# Editing an antibody against an FeS cluster biogenesis protein

The target is an FeS cluster biogenesis domain-containing protein from unclassified Elusimicrobiota.

Target sequence: MSETTQTQNPVVTLTEKAMEKIRHISESDPQSKGKSLRITLEAGGCSGYQYGFSYDDKKEGDQVVGSAGVTVVIDQESAKLLAGSVIGYKEDFGGEGFAIQNPNVKKSCGCGNSVDI

Starting antibody Fv, with its heavy (HC) and light (LC) chains each numbered sequentially: VH: QVQLQQSGPRLVRPSQTLSLTCAISGDSTSISFYRYSWIRQSPSRGLEWLGRTNSLFGGKNDYAVSVKSRITVNPDTSRNQFTLQLNSVTPEDTALYYCARNMNGLLPGNGFLFDYWGQGTLVTVSS VL: QSALTQPASVSGSPGQSITISCTGTSSIVGDYFYVNWYQQHPDKAPKVLLYEVSKRPSGVSSRFSGSKSGNTASLTISGLQAEDQADYHCSSPVSRYSLVFGGGTKLTVL

Computed backbone of the complex, before any changes:
Amino acid sequence: MSETTQTQNPVVTLTEKAMEKIRHISESDPQSKGKSLRITLEAGGCSGYQYGFSYDDKKEGDQVVGSAGVTVVIDQESAKLLAGSVIGYKEDFGGEGFAIQNPNVKKSCGCGNSVDI
Amino acid sequence: QVQLQQSGPRLVRPSQTLSLTCAISGDSTSISFYRYSWIRQSPSRGLEWLGRTNSLFGGKNDYAVSVKSRITVNPDTSRNQFTLQLNSVTPEDTALYYCARNMNGLLPGNGFLFDYWGQGTLVTVSS
Amino acid sequence: QSALTQPASVSGSPGQSITISCTGTSSIVGDYFYVNWYQQHPDKAPKVLLYEVSKRPSGVSSRFSGSKSGNTASLTISGLQAEDQADYHCSSPVSRYSLVFGGGTKLTVL
């Protein structure tokens, strides 16, 4: 008997704080109803790739992450670039927002929106 | 393509409230995921950042110290728009007002890089 | 005035190089990584020219370059062209919550 194993990139994970913030956004924004938070890395920006955020339907081949009413979807190509990332939330001296600790990043811009992988 | 469309009165009397609206359209534009600012421009002061939305971060909007006691920025996520209210205006508030998107999106950062701007609204404060 | 100082005007002839300075107070030095430049033609909104001192967005000519030394960021325009005639603004955060612009520089192409 052969076992069929999905080829997957290392999991993108969310911290508890990040999930709390995403849940709050979803509960307070009517445009999120029935949608997931989509995170992308697209060619562009100063360092080769640029993060994007939108509400979207889950699609075939998406990596799906989150629990307890939080759903984040990542397309297959973005999932390769984000492999093993931890998405947290920061509200400290360095700024407020979702902090993406991406082990694949070689360099990021000072604005934080572009990365070199 | 991202577009920011401004609307609102162009003449305001002293001591009244200046009120402008910025409607946002295009991909990756939701006020839930991006911060948006009001910036004004006058011959005497050049460009002046006034404030920005920050509602998603469970927090307060950020306002420039110079207008902090008089300004309110109101996000409206259902219409994907935000407003400027500037109370108790004087002729020194006469300026070309812009709305603009902060490029950072949801990411932490202290950059104020504005990649998309509205068309501008010249508001005159006089009697 | 502004915490960022720019010359009020600069001029140059087609084909020359010119430099526009943006000098901050000591309180801004820690934020110099976010010195951004905007180009503004008459009756138009500013558009991003450079960010993080020297980085160019897609679509901005390599004739525009940026540098920094101490408290001064510089925008250099090489091979000056008629369409470069515009106002140029620098900006920098002054805290995690707020930002200032320089006073602006009018570039005249002779």

All structures and binding changes here are a model's predictions, not measurements.

## Round 1: HC F33R and HC L56G

HC F33, in CDR-H1, rests against target L37, F53, S54 and Y55, while HC L56, in CDR-H2, meets target I25. They become arginine and glycine.

Predicted affinity is lower, so the starting design remains the reference, the best design so far. The variant cannot be placed reliably on the target. Putting a charge on a largely hydrophobic patch and removing a leucine side chain could both be costly, but their effects cannot be separated.

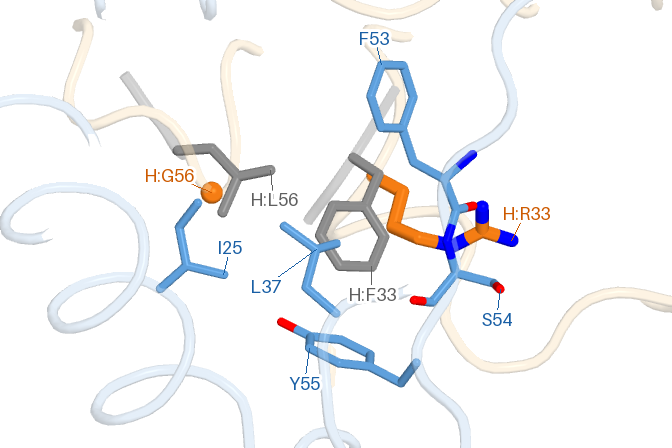
HC F33R and HC L56G overlaid on the earlier pose, with old side chains in gray, new in orange, and target I25, L37, F53, S54 and Y55 in blue. Here and below, any dashes link polar atoms that lie close in one sampled model; the text follows the consensus of the predictions, so the two can differ.

## Round 2: HC F33D and LC Y51L

Aspartate replaces HC F33 on the same patch, and leucine replaces LC Y51, a framework residue lying against target C46.

This variant is expected to be a weaker binder and is dropped. Its position on the target is also uncertain. Burying a carboxylate beside target L37 and F53 is probably unfavorable, though the LC edit may contribute.

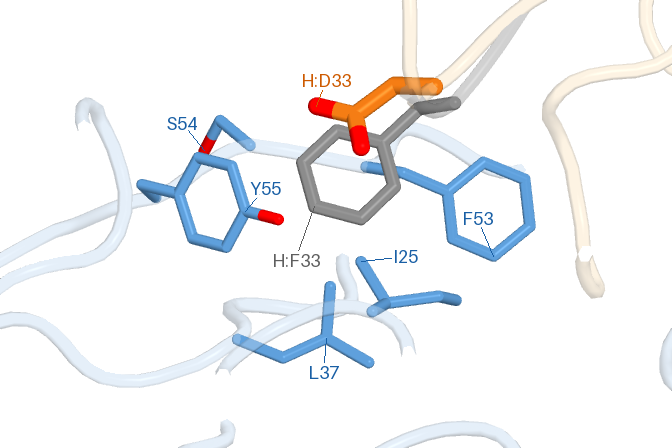
HC F33D overlaid on the earlier pose, near target I25, L37, F53, S54 and Y55.

## Round 3: HC F33L

HC F33 alone changes, trading its ring against target L37, F53, S54 and Y55 for a leucine.

Predicted affinity is higher, and this becomes the reference. Leucine reaches the same target residues. Nearby, HC S30 gains a hydrogen bond to target D29 and contact with target Y55, and HC S32 settles against target D29. A smaller side chain that is still hydrophobic seems to let the rest of CDR-H1 sit closer.

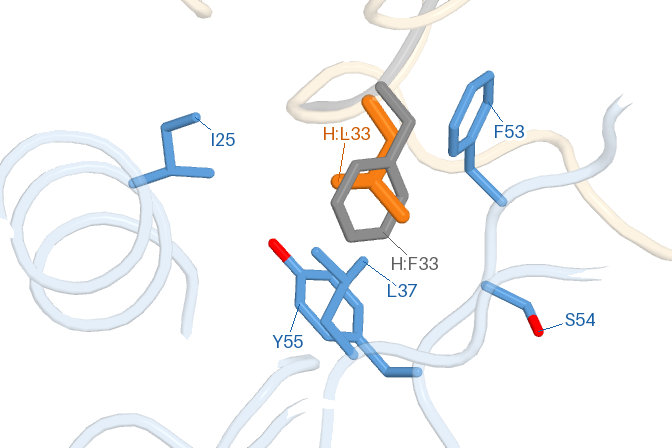
HC F33L beside target I25, L37, F53, S54 and Y55.

## Round 4: HC S55P

HC S55, in CDR-H2, has no consistent contact with the target. It becomes proline.

The result is expected to be a stronger binder, and the edit is kept. Proline only grazes target I25. Elsewhere, HC S30 picks up target Q31 and HC L106 loses target L37. These contacts do little to explain the gain, but proline restricts the backbone and may steady a useful loop shape.

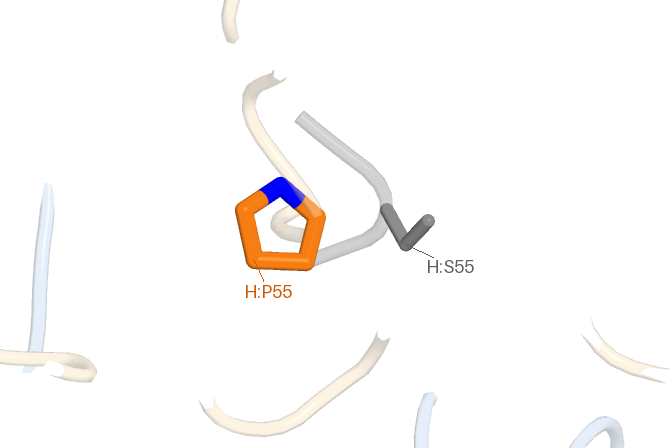
HC S55P, with no target residue near enough to be drawn.

## Round 5: HC L33F

HC L33, lying against target L37, F53, S54 and Y55, returns to phenylalanine, now with HC P55 present.

Predicted affinity is much lower, so leucine stays. The antibody shifts on the target, the ring misses target S54, and HC S30 loses its hold on target D29, Q31 and Y55. The larger side chain likely displaces the neighboring stretch of loop.

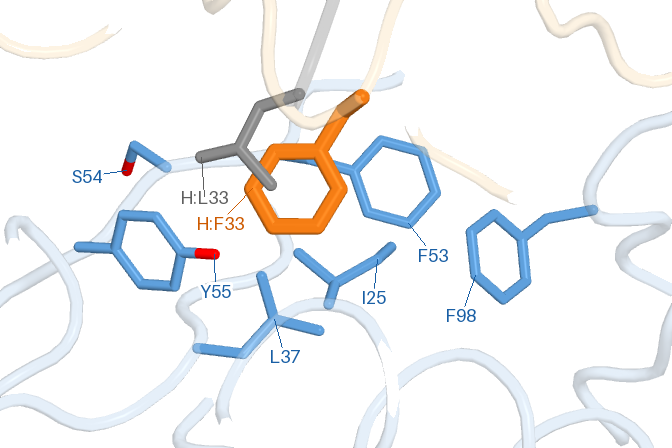
HC L33F among target I25, L37, F53, S54, Y55 and F98.

## Round 6: HC G111D

HC G111, in CDR-H3, just brushes target C111. The edit puts an aspartate there.

Predicted affinity is about the same, and the reference stands. Aspartate makes fuller contact with target C111, while LC R96 loses a hydrogen bond to the backbone of target F93. The gain and loss may cancel.

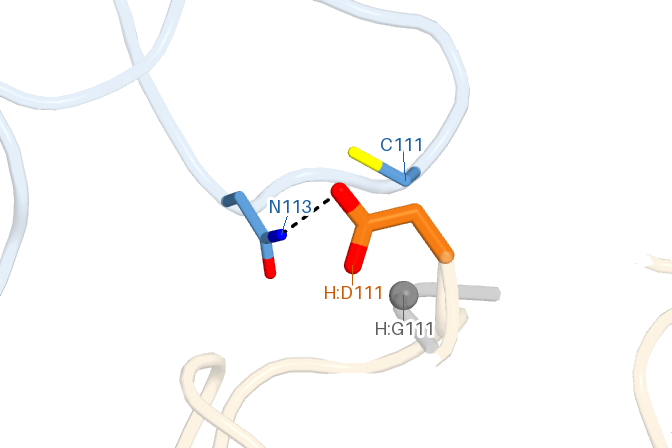
HC G111D near target C111 and N113.

## Round 7: HC G109W

Tryptophan replaces HC G109, a CDR-H3 residue with no lasting target contact.

Expected binding is essentially unchanged, and the edit is not kept. The ring lies along target G110, C111 and G112. HC N104 gains hydrogen bonds to the backbone of target G112 and N113, and LC Y51 meets target G44, while HC P108 loses target E96. This glycine-rich target loop may be too flexible to reward extra packing.

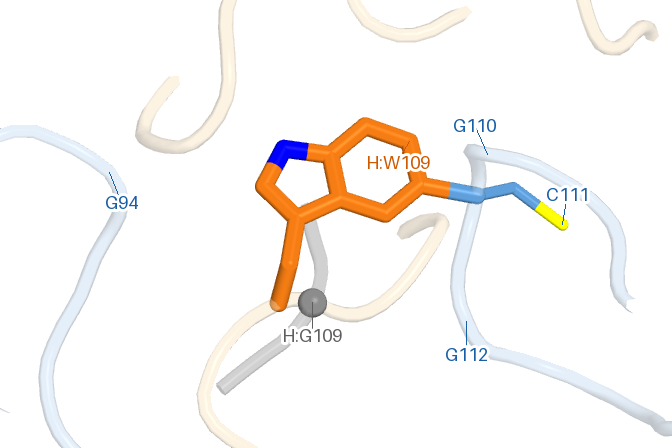
HC G109W with target G94, G110, C111 and G112.

## Round 8: HC L33F and HC G111R

Phenylalanine replaces HC L33 on target L37, F53, S54 and Y55, and arginine replaces HC G111 at the edge of target C111.

The pair is expected to make a much weaker binder, and neither edit is kept. The binding pose moves, the ring exchanges target S54 for I25, and HC S30 loses the same contacts as in round 5. Arginine finds no stable partner. Since HC L33F alone causes a large predicted drop, it is probably enough to explain this one.

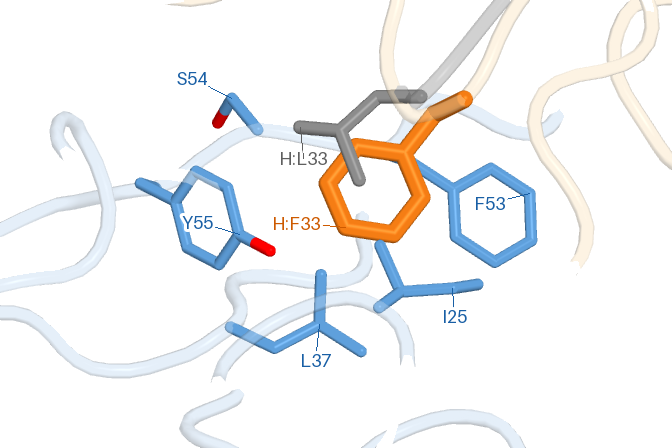
HC L33F next to target I25, L37, F53, S54 and Y55.

## Round 9: HC P108Q

HC P108, in CDR-H3, lies across target K90 and the stretch from G95 to A99. It becomes glutamine.

Predicted affinity rises, making this the new reference. Glutamine still rests on target K90 and G97, and adds hydrogen bonds to target D92 and the backbone of target G95. Its own backbone pairs with that of target F98. HC L107 also gains target F98, although HC S30 loses target Q31 and HC L106 loses target F53.

The likely advantage is polar chemistry: glutamine supplies a side-chain amide and a backbone NH, both of which proline lacks.

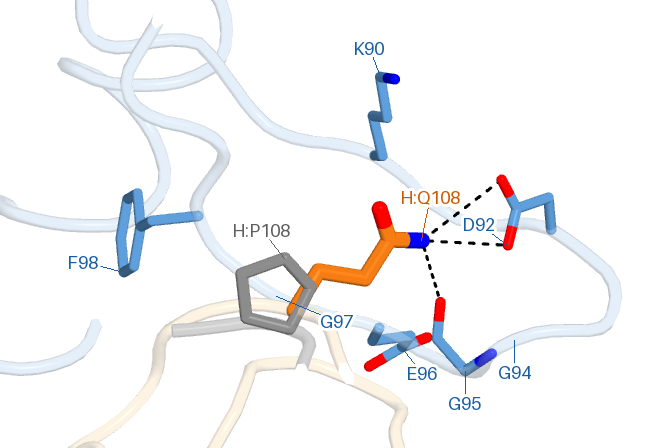
HC P108Q with target K90, D92 and G94 through F98.

## Round 10: HC Y34V

HC Y34, in CDR-H1, leans on target F53 and hydrogen-bonds to its backbone. Valine takes its place.

A weaker binder is expected, so tyrosine stays. Valine makes no consistent contact and the antibody repositions. HC F57 leaves target K21 and H24 for E96, HC M103 meets target C111, and HC T77 loses a hydrogen bond to target S28. Valine presumably lacks both the reach and the hydroxyl that this site uses.

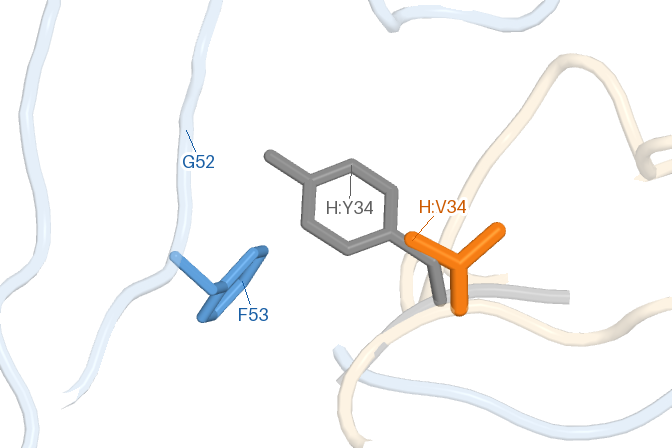
HC Y34V near target G52 and F53.

## Round 11: HC L107I and HC G111S

In CDR-H3, HC L107 sits among target Y51, F53, F98 and I100, and HC G111 now shares a backbone hydrogen bond with target C111. They become isoleucine and serine.

Predicted affinity is higher, and both edits enter the reference. Isoleucine keeps target Y51, F53 and I100, while serine bonds to target N113 in place of C111. HC N104 gains target Q50 and a hydrogen bond to the backbone of target Y51, and LC R56 pairs backbones with target G45. HC S32 and LC Y34 give up some contacts.

The pair may seat CDR-H3 more favorably, but neither edit can be credited alone.

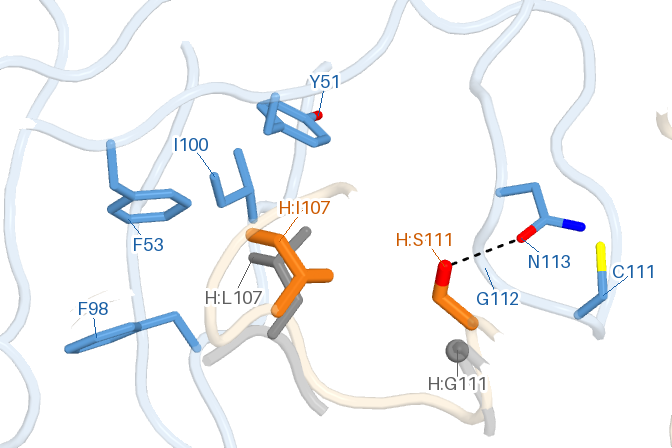
HC L107I and HC G111S with target Y51, F53, F98, I100, C111, G112 and N113.

## Round 12: HC L33F

With the revised CDR-H3 in place, HC L33 still touches target L37, F53, S54 and Y55. It changes to phenylalanine.

Predicted affinity falls sharply, and the reference holds. The ring touches the same residues, but the antibody moves. HC S28 loses its hydrogen bonds to target Y55, and HC S30 its bond to target D29. New contacts from HC I107 and HC Q108 apparently cannot offset an unseated CDR-H1.

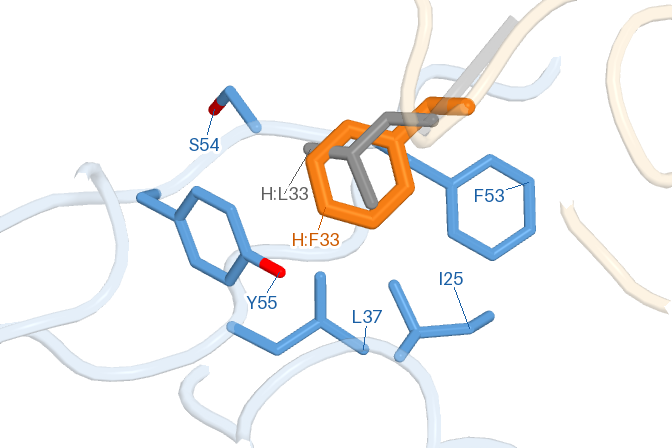
HC L33F with target I25, L37, F53, S54 and Y55.

## Round 13: HC F57I and HC L106P

Isoleucine replaces HC F57, which meets target E96 from CDR-H2. Proline replaces HC L106, a CDR-H3 residue that rests on target F98 and pairs with its backbone.

The variant is expected to bind more weakly and is set aside. Both positions keep their contacts, and proline adds target F53. However, HC S28 lets go of target Y55 and HC N104 of target Q50, while HC S32 and HC Q108 gain contacts. The cost may lie in these indirect changes, and either edit could be responsible.

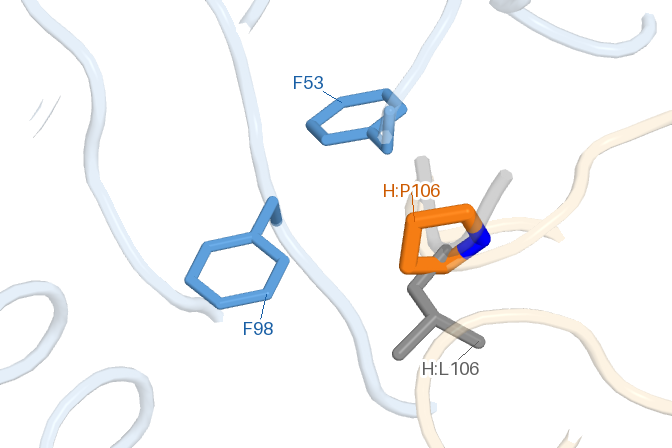
HC L106P beside target F53 and F98.

## Round 14: HC T29W

HC T29, in CDR-H1, makes only glancing contact with target Q31. It becomes tryptophan.

Predicted affinity is lower, so threonine remains. The large ring merely skims target F53. HC S32 gains contacts with target D29 and Y55, but HC S28 loses its bonds to the backbone of target Y55, and HC N104 loses target Q50. The bulk seems to rearrange the loop while adding little packing of its own.

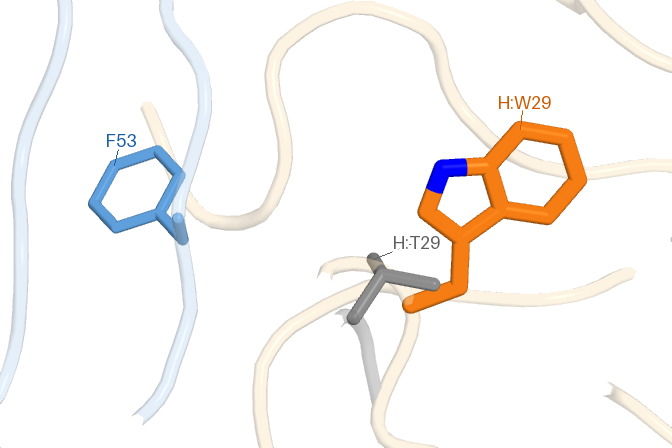
HC T29W near target F53.

## Round 15: HC G105I

Isoleucine replaces HC G105, a CDR-H3 residue that lightly touches target Y51 and F53.

This is expected to be a much weaker binder, and glycine is retained. Isoleucine presses on target F53 and F98 and takes up backbone pairing with F98, a role HC L106 plays in the reference. The pose changes, bringing HC L106 onto target Y51 and F53, while HC S28 loses target Y55 and HC M103 loses target Q50. A branched side chain here probably pushes the loop out of register.

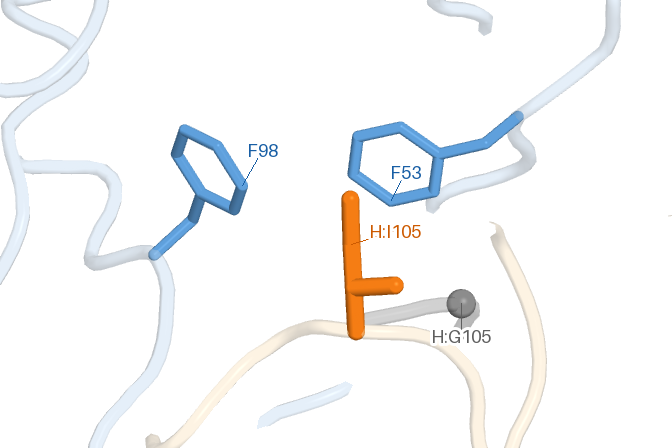
HC G105I with target F53 and F98.

## Round 16: LC P93W

LC P93, in CDR-L3, is in marginal contact with target C111. It becomes tryptophan.

Predicted affinity hardly moves, and the reference is unchanged. The ring settles on target C111, HC N54 bonds to target E96 and HC S32 leans on target D29, but HC S28 loses its bonds to target Y55. These changes may roughly balance.

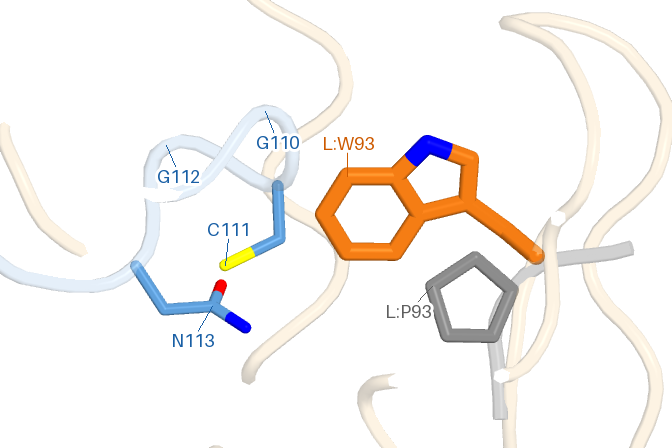
LC P93W beside target G110, C111, G112 and N113.

## The final design: HC F33L, S55P, L107I, P108Q and G111S

The best design is the reference from round 11. It is expected to be a much stronger binder than the start, and its interface is predicted with confidence.

Final sequence: VH: QVQLQQSGPRLVRPSQTLSLTCAISGDSTSISLYRYSWIRQSPSRGLEWLGRTNPLFGGKNDYAVSVKSRITVNPDTSRNQFTLQLNSVTPEDTALYYCARNMNGLIQGNSFLFDYWGQGTLVTVSS VL: QSALTQPASVSGSPGQSITISCTGTSSIVGDYFYVNWYQQHPDKAPKVLLYEVSKRPSGVSSRFSGSKSGNTASLTISGLQAEDQADYHCSSPVSRYSLVFGGGTKLTVL

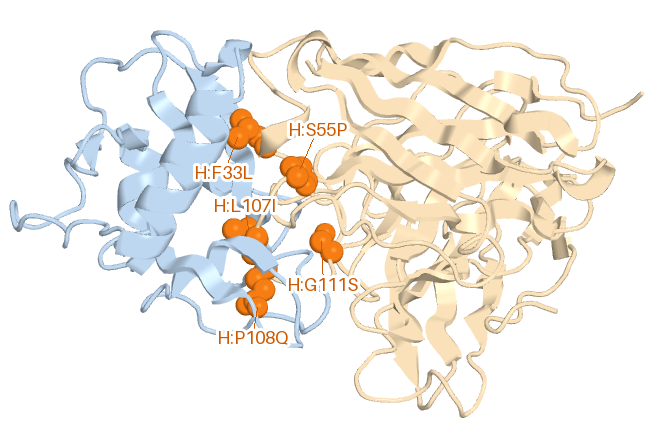
The final complex, with the target in pale blue, the antibody in pale orange and side chains that differ from the start as orange spheres.

## What this target wants from a binder

The predictions favor a medium-sized hydrophobic residue at HC 33, against target L37, F53, S54 and Y55. Leucine beats phenylalanine in every background tried, and charged residues, tested only alongside other edits, fare poorly. Around it, they favor tyrosine at HC 34, on target F53, and intact hydrogen bonds from HC S28 to target Y55 and from HC S30 to target D29. In CDR-H2, proline is preferred to serine at HC 55, next to HC L56 on target I25, Y89 and F98.

In CDR-H3, the favored pattern is glycine at HC 105, backbone pairing between HC L106 and target F98, and an aliphatic residue at HC 107 against target Y51, F53 and I100. Glutamine at HC 108 supplies hydrogen bonds to target D92, G95 and F98. Serine at HC 111 reaches target N113, though its benefit is seen only together with HC L107I.

The predictions argue against bulk at HC 29, HC 33 and HC 105, and against shortening HC Y34. Extra packing on target C111 leaves predicted affinity about level. A new contact seems to help most when it leaves CDR-H1 and CDR-H3 well seated.